Client: The target is a bacterial MarR family transcriptional regulator: MELDNCINYLLSTSQNRVFKHFKSLLSPYNITPAEYGVLNCLINSNLNTPKAIGNTLNLEPSTISGILDKMSKKDLITRQTDNENRRTVLINSTNKAKDLWPTLEKKAYQLNNHYFANLTNEETVVFKKILLKINKTTF

The starting nanobody, numbered sequentially along its chain, is: QVQLQESGGGLVQAGGSLRLSCKASGIFLRNYIVTWYRQAPGKERELVALIDEEGKTATVDSVKGRFTISRDNVQNTVYLEMNNLKPEDTAVYYCNAESVSLRADYWGQGTQVTVSS

This is the structural model for those sequences.
Amino acid sequence: MELDNCINYLLSTSQNRVFKHFKSLLSPYNITPAEYGVLNCLINSNLNTPKAIGNTLNLEPSTISGILDKMSKKDLITRQTDNENRRTVLINSTNKAKDLWPTLEKKAYQLNNHYFANLTNEETVVFKKILLKINKTTF
Amino acid sequence: QVQLQESGGGLVQAGGSLRLSCKASGIFLRNYIVTWYRQAPGKERELVALIDEEGKTATVDSVKGRFTISRDNVQNTVYLEMNNLKPEDTAVYYCNAESVSLRADYWGQGTQVTVSS
């Protein structure tokens, strides 16, 4: 099978290009794409545990823990033990993160607009549907 | 509990019109890609039309210009407007709501559309 026919090659090269672009858009604000994802969970989805955030972002527990540690050192999040369940850690965004969020969200829209500009509305929707199907295919 | 309820099916003569509705409870459809599928007797289920979270739409070529998908966020309902119906449009029509981040794939039970010649 030639590389241009390999689904793994097509997806990985496309993802790498989009990822590098998003990273460059966020770097002036000292935010990584992963940290953007965490803030999105906290602000838009009200997901406030490491497990819920990790599951949504499809990240291993050790990976999400490391990301949260770095974000805490950047004063983007705080940790708090749940008063009702002391074995549960709650994650909150800081005022610094909330103040920065509208700017970061604009960069995410800029990224989407850049790659969808050469697609019709129909192509954009079908593309999203195809990615949904891939994500639901079991192995 | 999440439920999708299709309605608006029935018997119609060729050239007629129907509007199907997919009303949701337990979720807000604006957060999902919503797809209408149909399945004729003895055939595989096929995609008919879809609408994404931003309101962008797609329809298959066989129904393009005749079917229109839309969403009403206040009623939490997605519609399929079907005009100039043909006997080959006869099928059970299903509503589906999907999201990767919400890990969701919800289906309605379907509504029968029968187009007589």
């Amino acid at each position: 099978m030639e590389l241009d026919n390999c689904i793994n090659y097509l997806l990985s090269t496309s993802q790498n290009r989009v990822f590098k672009h998003f990273k460059s858009l966020l770097s002036p604000y000292n935010i990584t794409p992963a940290e953007y994802g965490v803030l999105n969970c906290l602000i838009n989805s009200n997901l406030n545990t490491p497990k819920a955030i990790g599951n949504t972002l499809n990240l291993e527990p050790s990976t999400i823990s490391g990301i949260l540690d770095k974000m805490s050192k950047k004063d983007l999040i705080t940790r708090q033990t749940d008063n009702e369940n002391r074995r549960t850690v709650l994650i909150n965004s800081t005022n610094k993160a909330k103040d920065l969020w509208p700017t970061l969200e604009k960069k995410a829209y800029q990224l989407n607009n850049h790659y969808f500009a050469n697609l019709t509305n129909e192509e954009t929707v079908v593309f999203k549907k195809i990615l949904l199907k891939i994500n639901k295919t079991t192995f | 509990q999440v439920q999708l309820q299709e309605s608006g099916g029935g018997l119609v003569q060729a050239g007629g019109s129907l509007r199907l509705s997919c009303k949701a409870s337990g979720i807000f459809l604006r957060n999902y890609i919503v797809t209408w599928y149909r399945q004729a007797p003895g055939k595989e289920r096929e995609l008919v039309a879809l609408i994404d979270e931003e309101g962008k739409t797609a329809t298959v070529d066989s129904v393009k210009g005749r079917f229109t998908i839309s969403r009403d966020n206040v009623q939490n309902t997605v519609y399929l407007e079907m005009n100039n119906l043909k006997p080959e449009d006869t099928a059970v029509y299903y509503c589906n709501a999907e999201s990767v981040s919400l890990r969701a794939d919800y289906w309605g039970q379907g509504t029968q559309v029968t187009v007589s010649s």

Consultant: The structures and binding changes discussed here all come from a computational model, with nothing measured.

Client: Should T57N, in CDR2, be considered a downgrade from the starting design?

Consultant: No, a predicted upgrade, so it becomes the reference, the design to beat. Both threonine and asparagine only graze the target's Asn121, Glu122 and Val125, while the binder's Ala58 loses its contact with Val125. These contacts don't explain the gain.

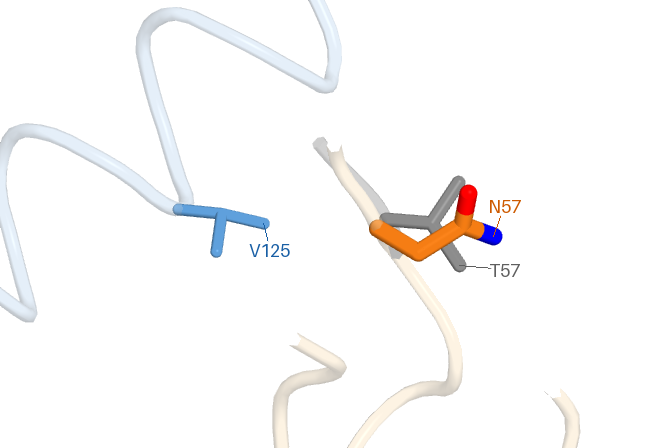
T57N near the target's Val125, with the old side chain gray, the new one orange and target residues blue. Only one of the repeated predictions is pictured each time, with dashes for its possible hydrogen bonds; the text counts only contacts that most of the models share.

Client: Does the variant with K56Y in CDR2 and N96E in CDR3 bind better or worse than the reference?

Consultant: Worse; predicted binding drops, and neither substitution stays. Tyr56 rests against the target's Asn121 and Thr124, as lysine does. Glu96 turns a faint contact with the target's Lys129 into salt bridges with Lys129 and Lys136, and the binder's Asp52 presses closer to Lys128. Added salt bridges evidently don't guarantee improvement, though this trial can't assign the blame.

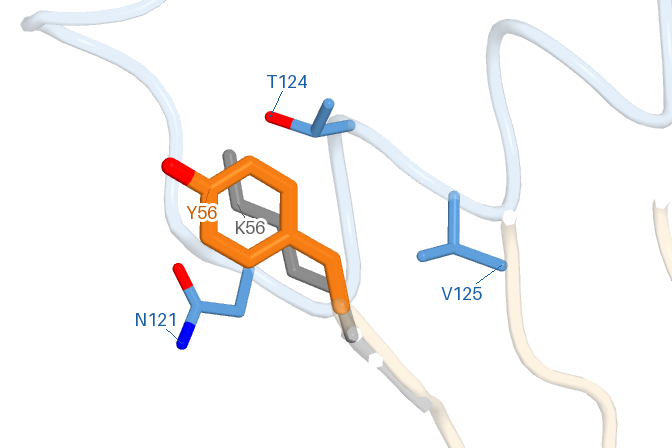
K56Y beside the target's Asn121, Thr124 and Val125.

Client: How would you describe the impact of V100F, in CDR3?

Consultant: Positive, the model predicts, and Phe100 joins the reference. Valine lies against the target's Leu132 and Asn135. Phenylalanine keeps those contacts and also reaches Leu131, so its larger ring probably covers more of this hydrophobic patch.

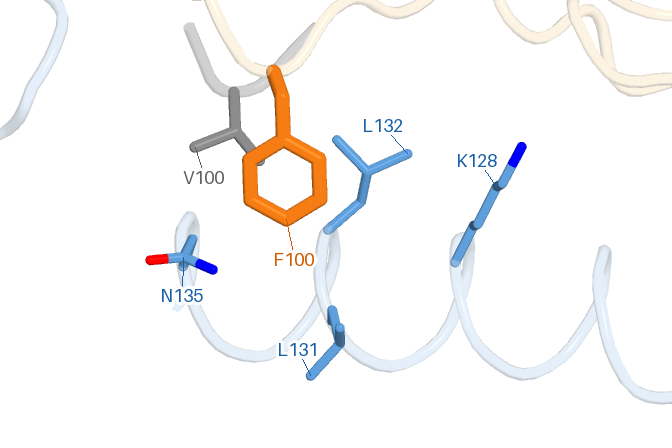
V100F with the target's Lys128, Leu131, Leu132 and Asn135.

Client: Would F100N at that same position be a downgrade?

Consultant: No, essentially a lateral move in the predictions, so Phe100 stays. Asparagine gives up the target's Leu131 but still meets Leu132 and Asn135, and it adds a hydrogen bond to Asn135. That bond may offset the lost hydrophobic contact, suggesting the site can use either kind of chemistry.

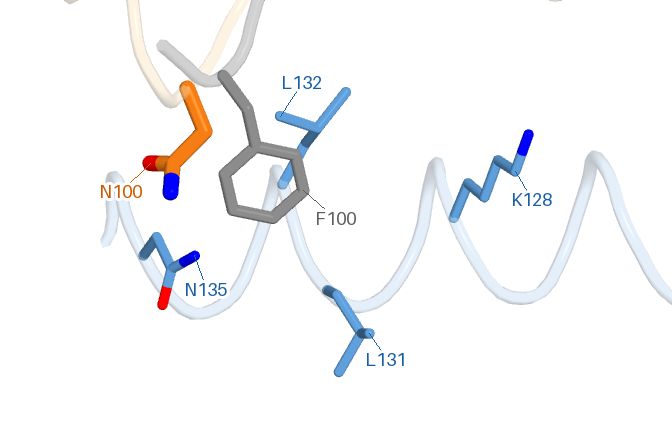
F100N with the target's Lys128, Leu131, Leu132 and Asn135.

Client: I'm deciding whether to order D52Q, in CDR2. Does it bind better or worse?

Consultant: Far worse, as modelled, so we keep Asp52. Aspartate sits against the target's Val125 and forms a salt bridge with Lys128, whereas glutamine offers only a hydrogen bond to Lys128. The binder's Lys56 also loses Thr124, and its Ala58 and Lys64 lose the target's Glu122. The short, charged side chain seems to hold this whole region in place.

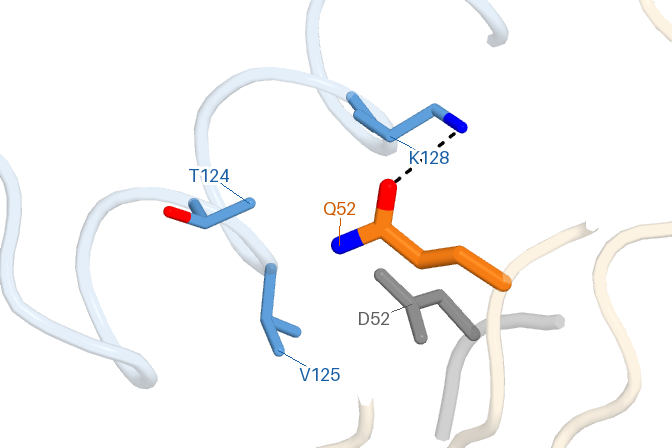
D52Q near the target's Thr124, Val125 and Lys128.

Client: What impact does D105E, in CDR3, have?

Consultant: Negligible, most likely, and the reference is unchanged. Aspartate and glutamate both make a modelled salt bridge with the target's Lys136. A flexible lysine can presumably accommodate either length of acid.

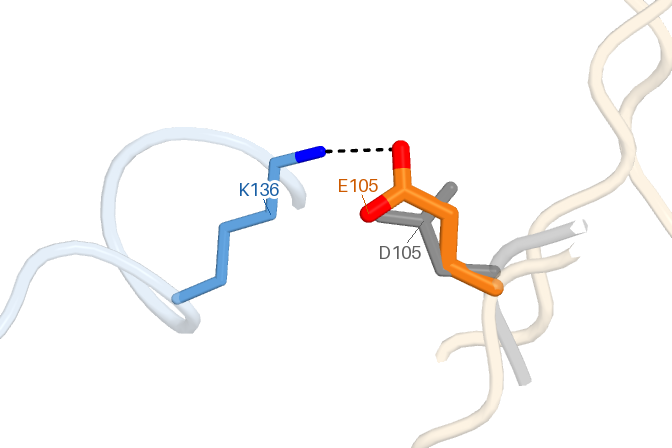
D105E beside the target's Lys136.

Client: Should L50E, in CDR2, count as a downgrade?

Consultant: Yes, a large predicted downgrade, and Leu50 remains. Leucine nestles against the target's Val125 and Lys129, while glutamate keeps only Val125 and forms no salt bridge with the lysine. Much of a lysine side chain is hydrocarbon, and that is probably the surface this position needs to match. Burying a charge next to valine would also be costly.

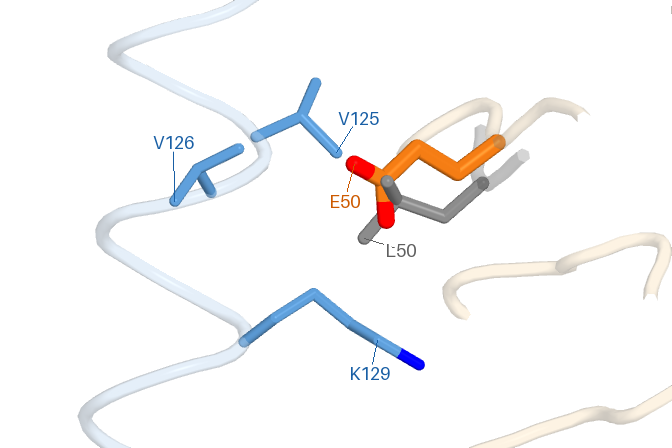
L50E with the target's Val125, Val126 and Lys129.

Client: Is binding better or worse with E98Q, in CDR3?

Consultant: Worse; computed binding falls, so Glu98 stays. Glutamate forms salt bridges with the target's Lys129 and Lys136 while leaning on Leu132. Glutamine keeps the Leu132 contact and hydrogen bonds to Lys129, but loses Lys136. Since the side chains are nearly the same shape, the missing charge is the likely cause.

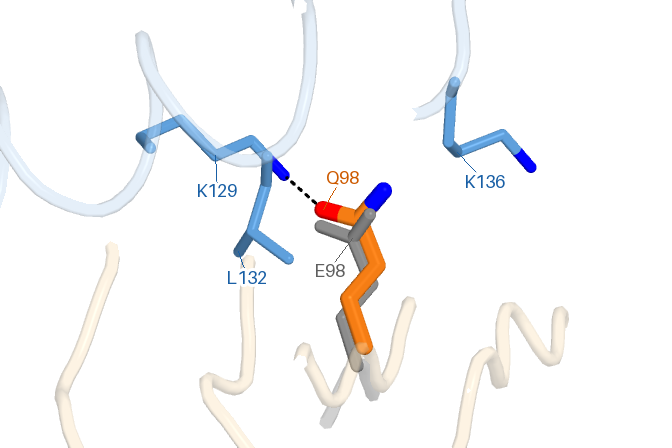
E98Q among the target's Lys129, Leu132 and Lys136.

Client: How would you describe the impact of E98L with R103T, both in CDR3?

Consultant: Strongly negative in the predictions, and neither is kept. The model can't place this variant on the target with confidence, so its contacts are unknown. Leucine cannot make Glu98's salt bridges, and the other substitution removes the arginine that hydrogen bonds to the backbone of the target's Asn55. Losing the acid plausibly contributes, given E98Q, but the effects aren't separated here.

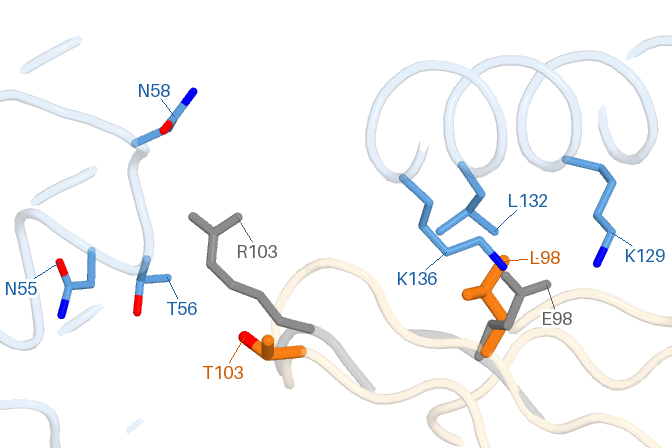
E98L and R103T laid onto the reference's pose, near the target's Asn55, Thr56, Asn58, Lys129, Leu132 and Lys136.

Client: Is K56L, in CDR2, a downgrade from the reference?

Consultant: Yes, a steep one by the model's estimate, so Lys56 stays. Leucine keeps lysine's contacts with the target's Asn121 and Thr124 and adds Val125. However, the binder's Asp52 loses Val125, and its Asp61 ends up near the target's Glu122, a like charge. That repulsion and the disturbed packing may outweigh the new contact.

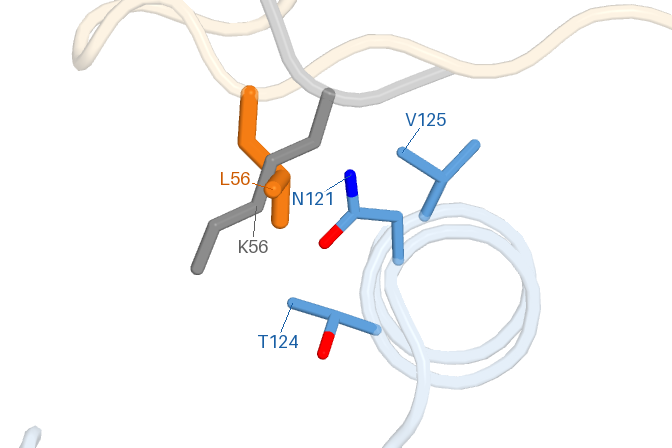
K56L beside the target's Asn121, Thr124 and Val125.

Client: Does T35F, in CDR1, bind better or worse?

Consultant: Worse; binding is expected to weaken, and we keep Thr35. Threonine hydrogen bonds to the target's Lys129. Phenylalanine instead lies against Lys129 and Leu132, and the binder's Glu98 loses its salt bridge to Lys129. The ring appears to break up the polar group of residues that receives the lysine's charged tip.

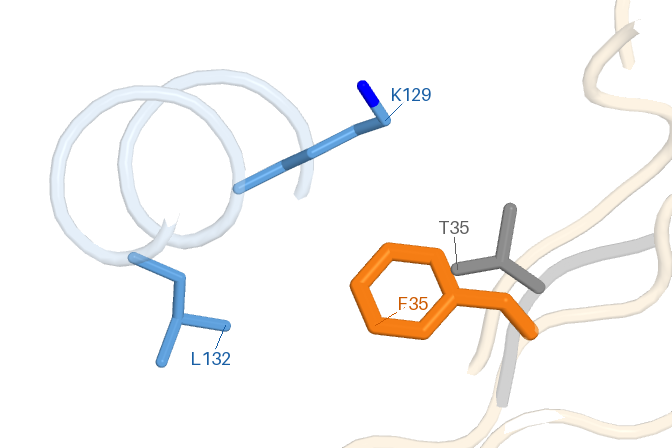
T35F near the target's Lys129 and Leu132.

Client: What is the impact of I33T, also in CDR1?

Consultant: Sharply negative, the model says, so it isn't carried forward. Isoleucine rests on the target's Lys128, while threonine merely brushes Leu132. The binder's Thr35 also loses its hydrogen bond to Lys129, and Glu98 loses contact with Leu132. A smaller, polar residue probably leaves too little hydrophobic bulk to support its neighbours.

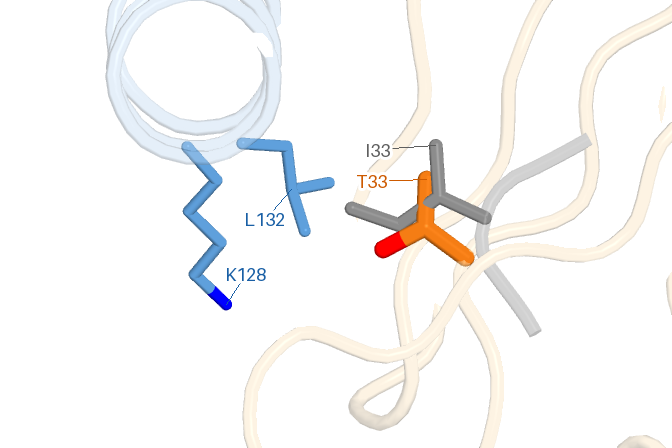
I33T near the target's Lys128 and Leu132.

Client: Should I33L together with D105E be considered a downgrade?

Consultant: No, a predicted upgrade, and both enter the reference. Where isoleucine contacts the target's Lys128, leucine settles against Leu132, and Glu105 preserves the salt bridge to Lys136. D105E alone makes little difference, so I33L probably supplies the gain. Leucine keeps the hydrophobic bulk but branches farther out, which may fit Leu132 better.

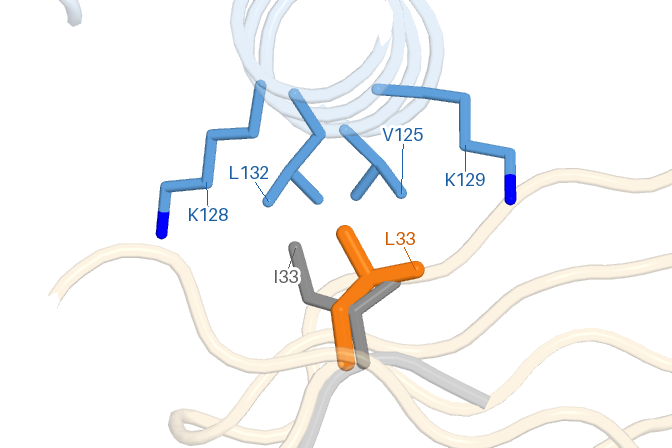
I33L with the target's Val125, Lys128, Lys129 and Leu132.

Client: I'm weighing S101R, in CDR3. Does it bind better or worse?

Consultant: Worse; modelled binding drops, and Ser101 stays. Serine only skims the target's Thr56, whereas arginine makes fuller contact with it. That doesn't account for the loss, although extra positive charge may be unwelcome against a site so rich in lysine.

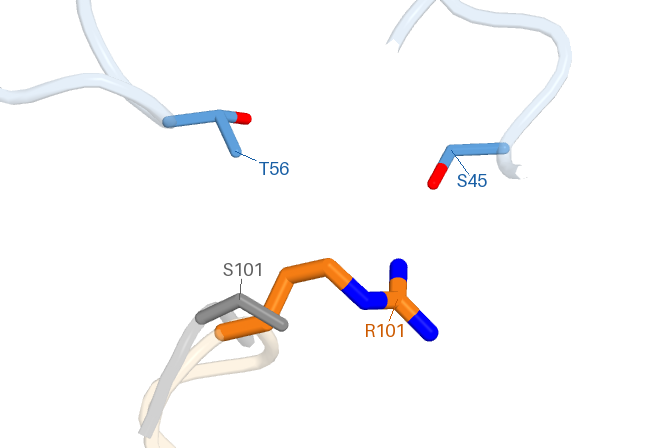
S101R near the target's Ser45 and Thr56.

Client: How would you describe the impact of K56N combined with S101R?

Consultant: Negative, most likely, so the reference stands. In the model, the binder's Asn56 keeps the contacts with the target's Asn121 and Thr124, and Arg101 meets the target's Thr56 and hydrogen bonds to Ser45. The binder's Asp52 also presses against Lys128, and Glu54 gains a salt bridge to it. Those additions don't explain a decline, but S101R fares worse alone too and could be responsible.

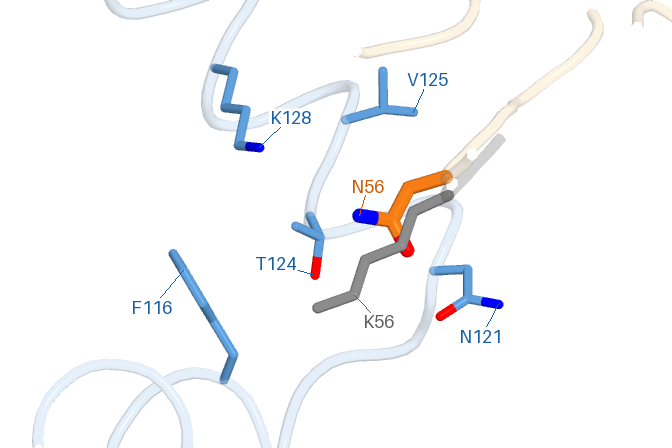
K56N with the target's Phe116, Asn121, Thr124, Val125 and Lys128.

Client: Is K56N paired with R103N a downgrade?

Consultant: No, the prediction is about level, and neither is adopted. Asn56 again sits against the target's Asn121 and Thr124, while Asn103 loses arginine's hydrogen bond to the backbone of the target's Asn55 and finds no lasting partner. Unless the effects cancel, that bond is dispensable, and position 56 accepts a neutral polar residue more readily than leucine.

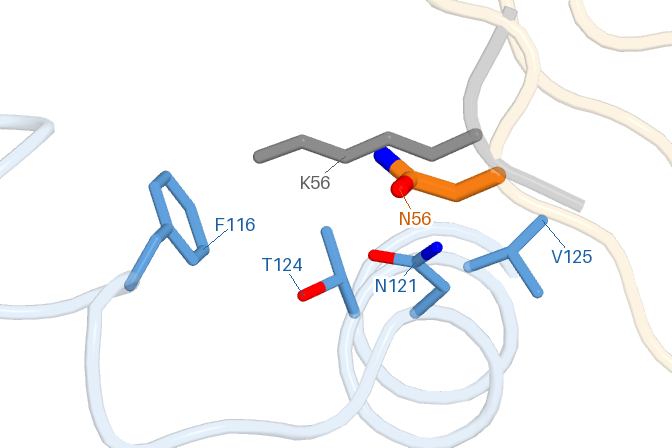
K56N with the target's Phe116, Asn121, Thr124 and Val125.

Client: Does L102R, in CDR3, bind better or worse?

Consultant: Neither; predicted binding is about the same, so Leu102 stays. Neither leucine nor arginine makes sustained contact with the target, which probably explains why such a big chemical change matters so little.

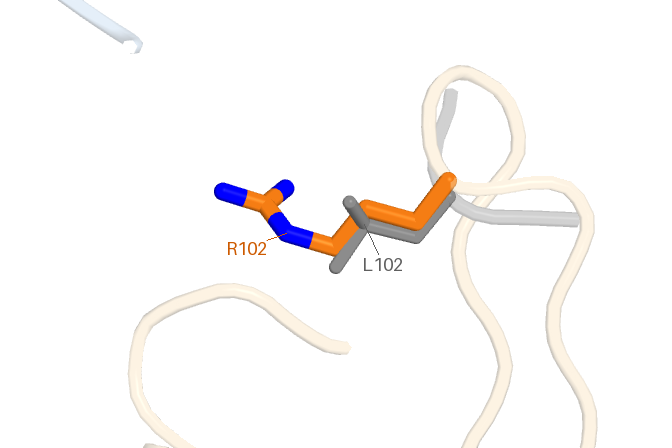
L102R, with no target residue close enough to be drawn.

Client: What impact does L50N, in CDR2, have?

Consultant: A large negative one in the model, so we keep Leu50. Asparagine still touches the target's Val125 and hydrogen bonds to its backbone, but loses Lys129. The binder's Leu33 shifts from Leu132 to Lys128, Thr35 loses its bond to Lys129, and Asp52 loses Val125. New contacts from the binder's Leu47 to Val125 and Glu54 to Tyr109 don't compensate. As with glutamate, a polar group seems a poor replacement for leucine's hydrophobic fit.

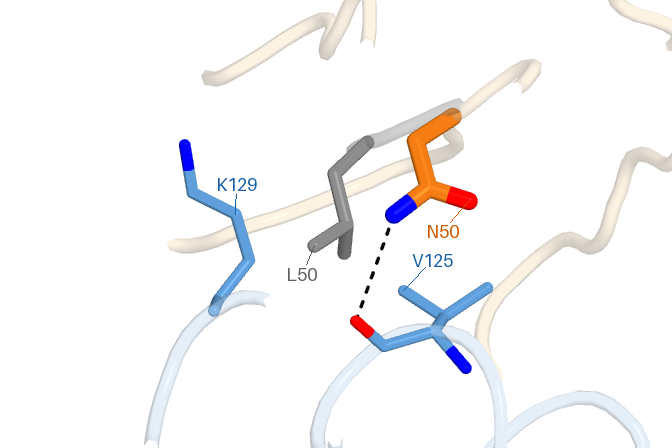
L50N beside the target's Val125 and Lys129.

Client: Which design is best overall?

Consultant: The one carrying I33L, T57N, V100F and D105E. It is predicted to bind far better than the start, with moderate confidence in its modelled interface. Its sequence is: QVQLQESGGGLVQAGGSLRLSCKASGIFLRNYLVTWYRQAPGKERELVALIDEEGKNATVDSVKGRFTISRDNVQNTVYLEMNNLKPEDTAVYYCNAESFSLRAEYWGQGTQVTVSS

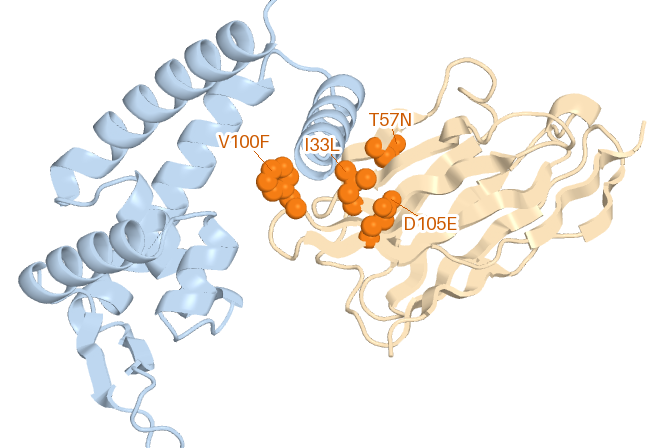
The final complex, with the target pale blue, the binder pale orange and side chains that differ from the start as orange spheres.

Client: What does this target want from a binder?

Consultant: The predictions favor hydrophobic contact along the target's helix from Val125 to Lys136, with polar partners for its lysines. On the binder, that means leucine at 50 against Val125 and Lys129, and leucine at 33 against Leu132. At 100, phenylalanine covers Leu131 and Leu132, though asparagine does about as well, with a bond to Asn135.

They also favor acids in specific places: Asp52 for the target's Lys128, Glu98 for Lys129 and Lys136, and either acid at 105 for Lys136. The binder's Thr35 and framework Tyr37 hydrogen bond to Lys129, and its Lys64 pairs with Glu122, although 37 and 64 are never varied. Asparagine is favored at 57 for unclear reasons, and 56 seems to suit a polar residue such as lysine or asparagine.

The predictions argue against polar residues at 33 or 50, removing the charge at 52 or 98, a bulky ring at 35, leucine at 56 and arginine at 101. A new contact is a poor reason to keep a substitution that dislodges the binder from Val125, Lys128 or Lys129.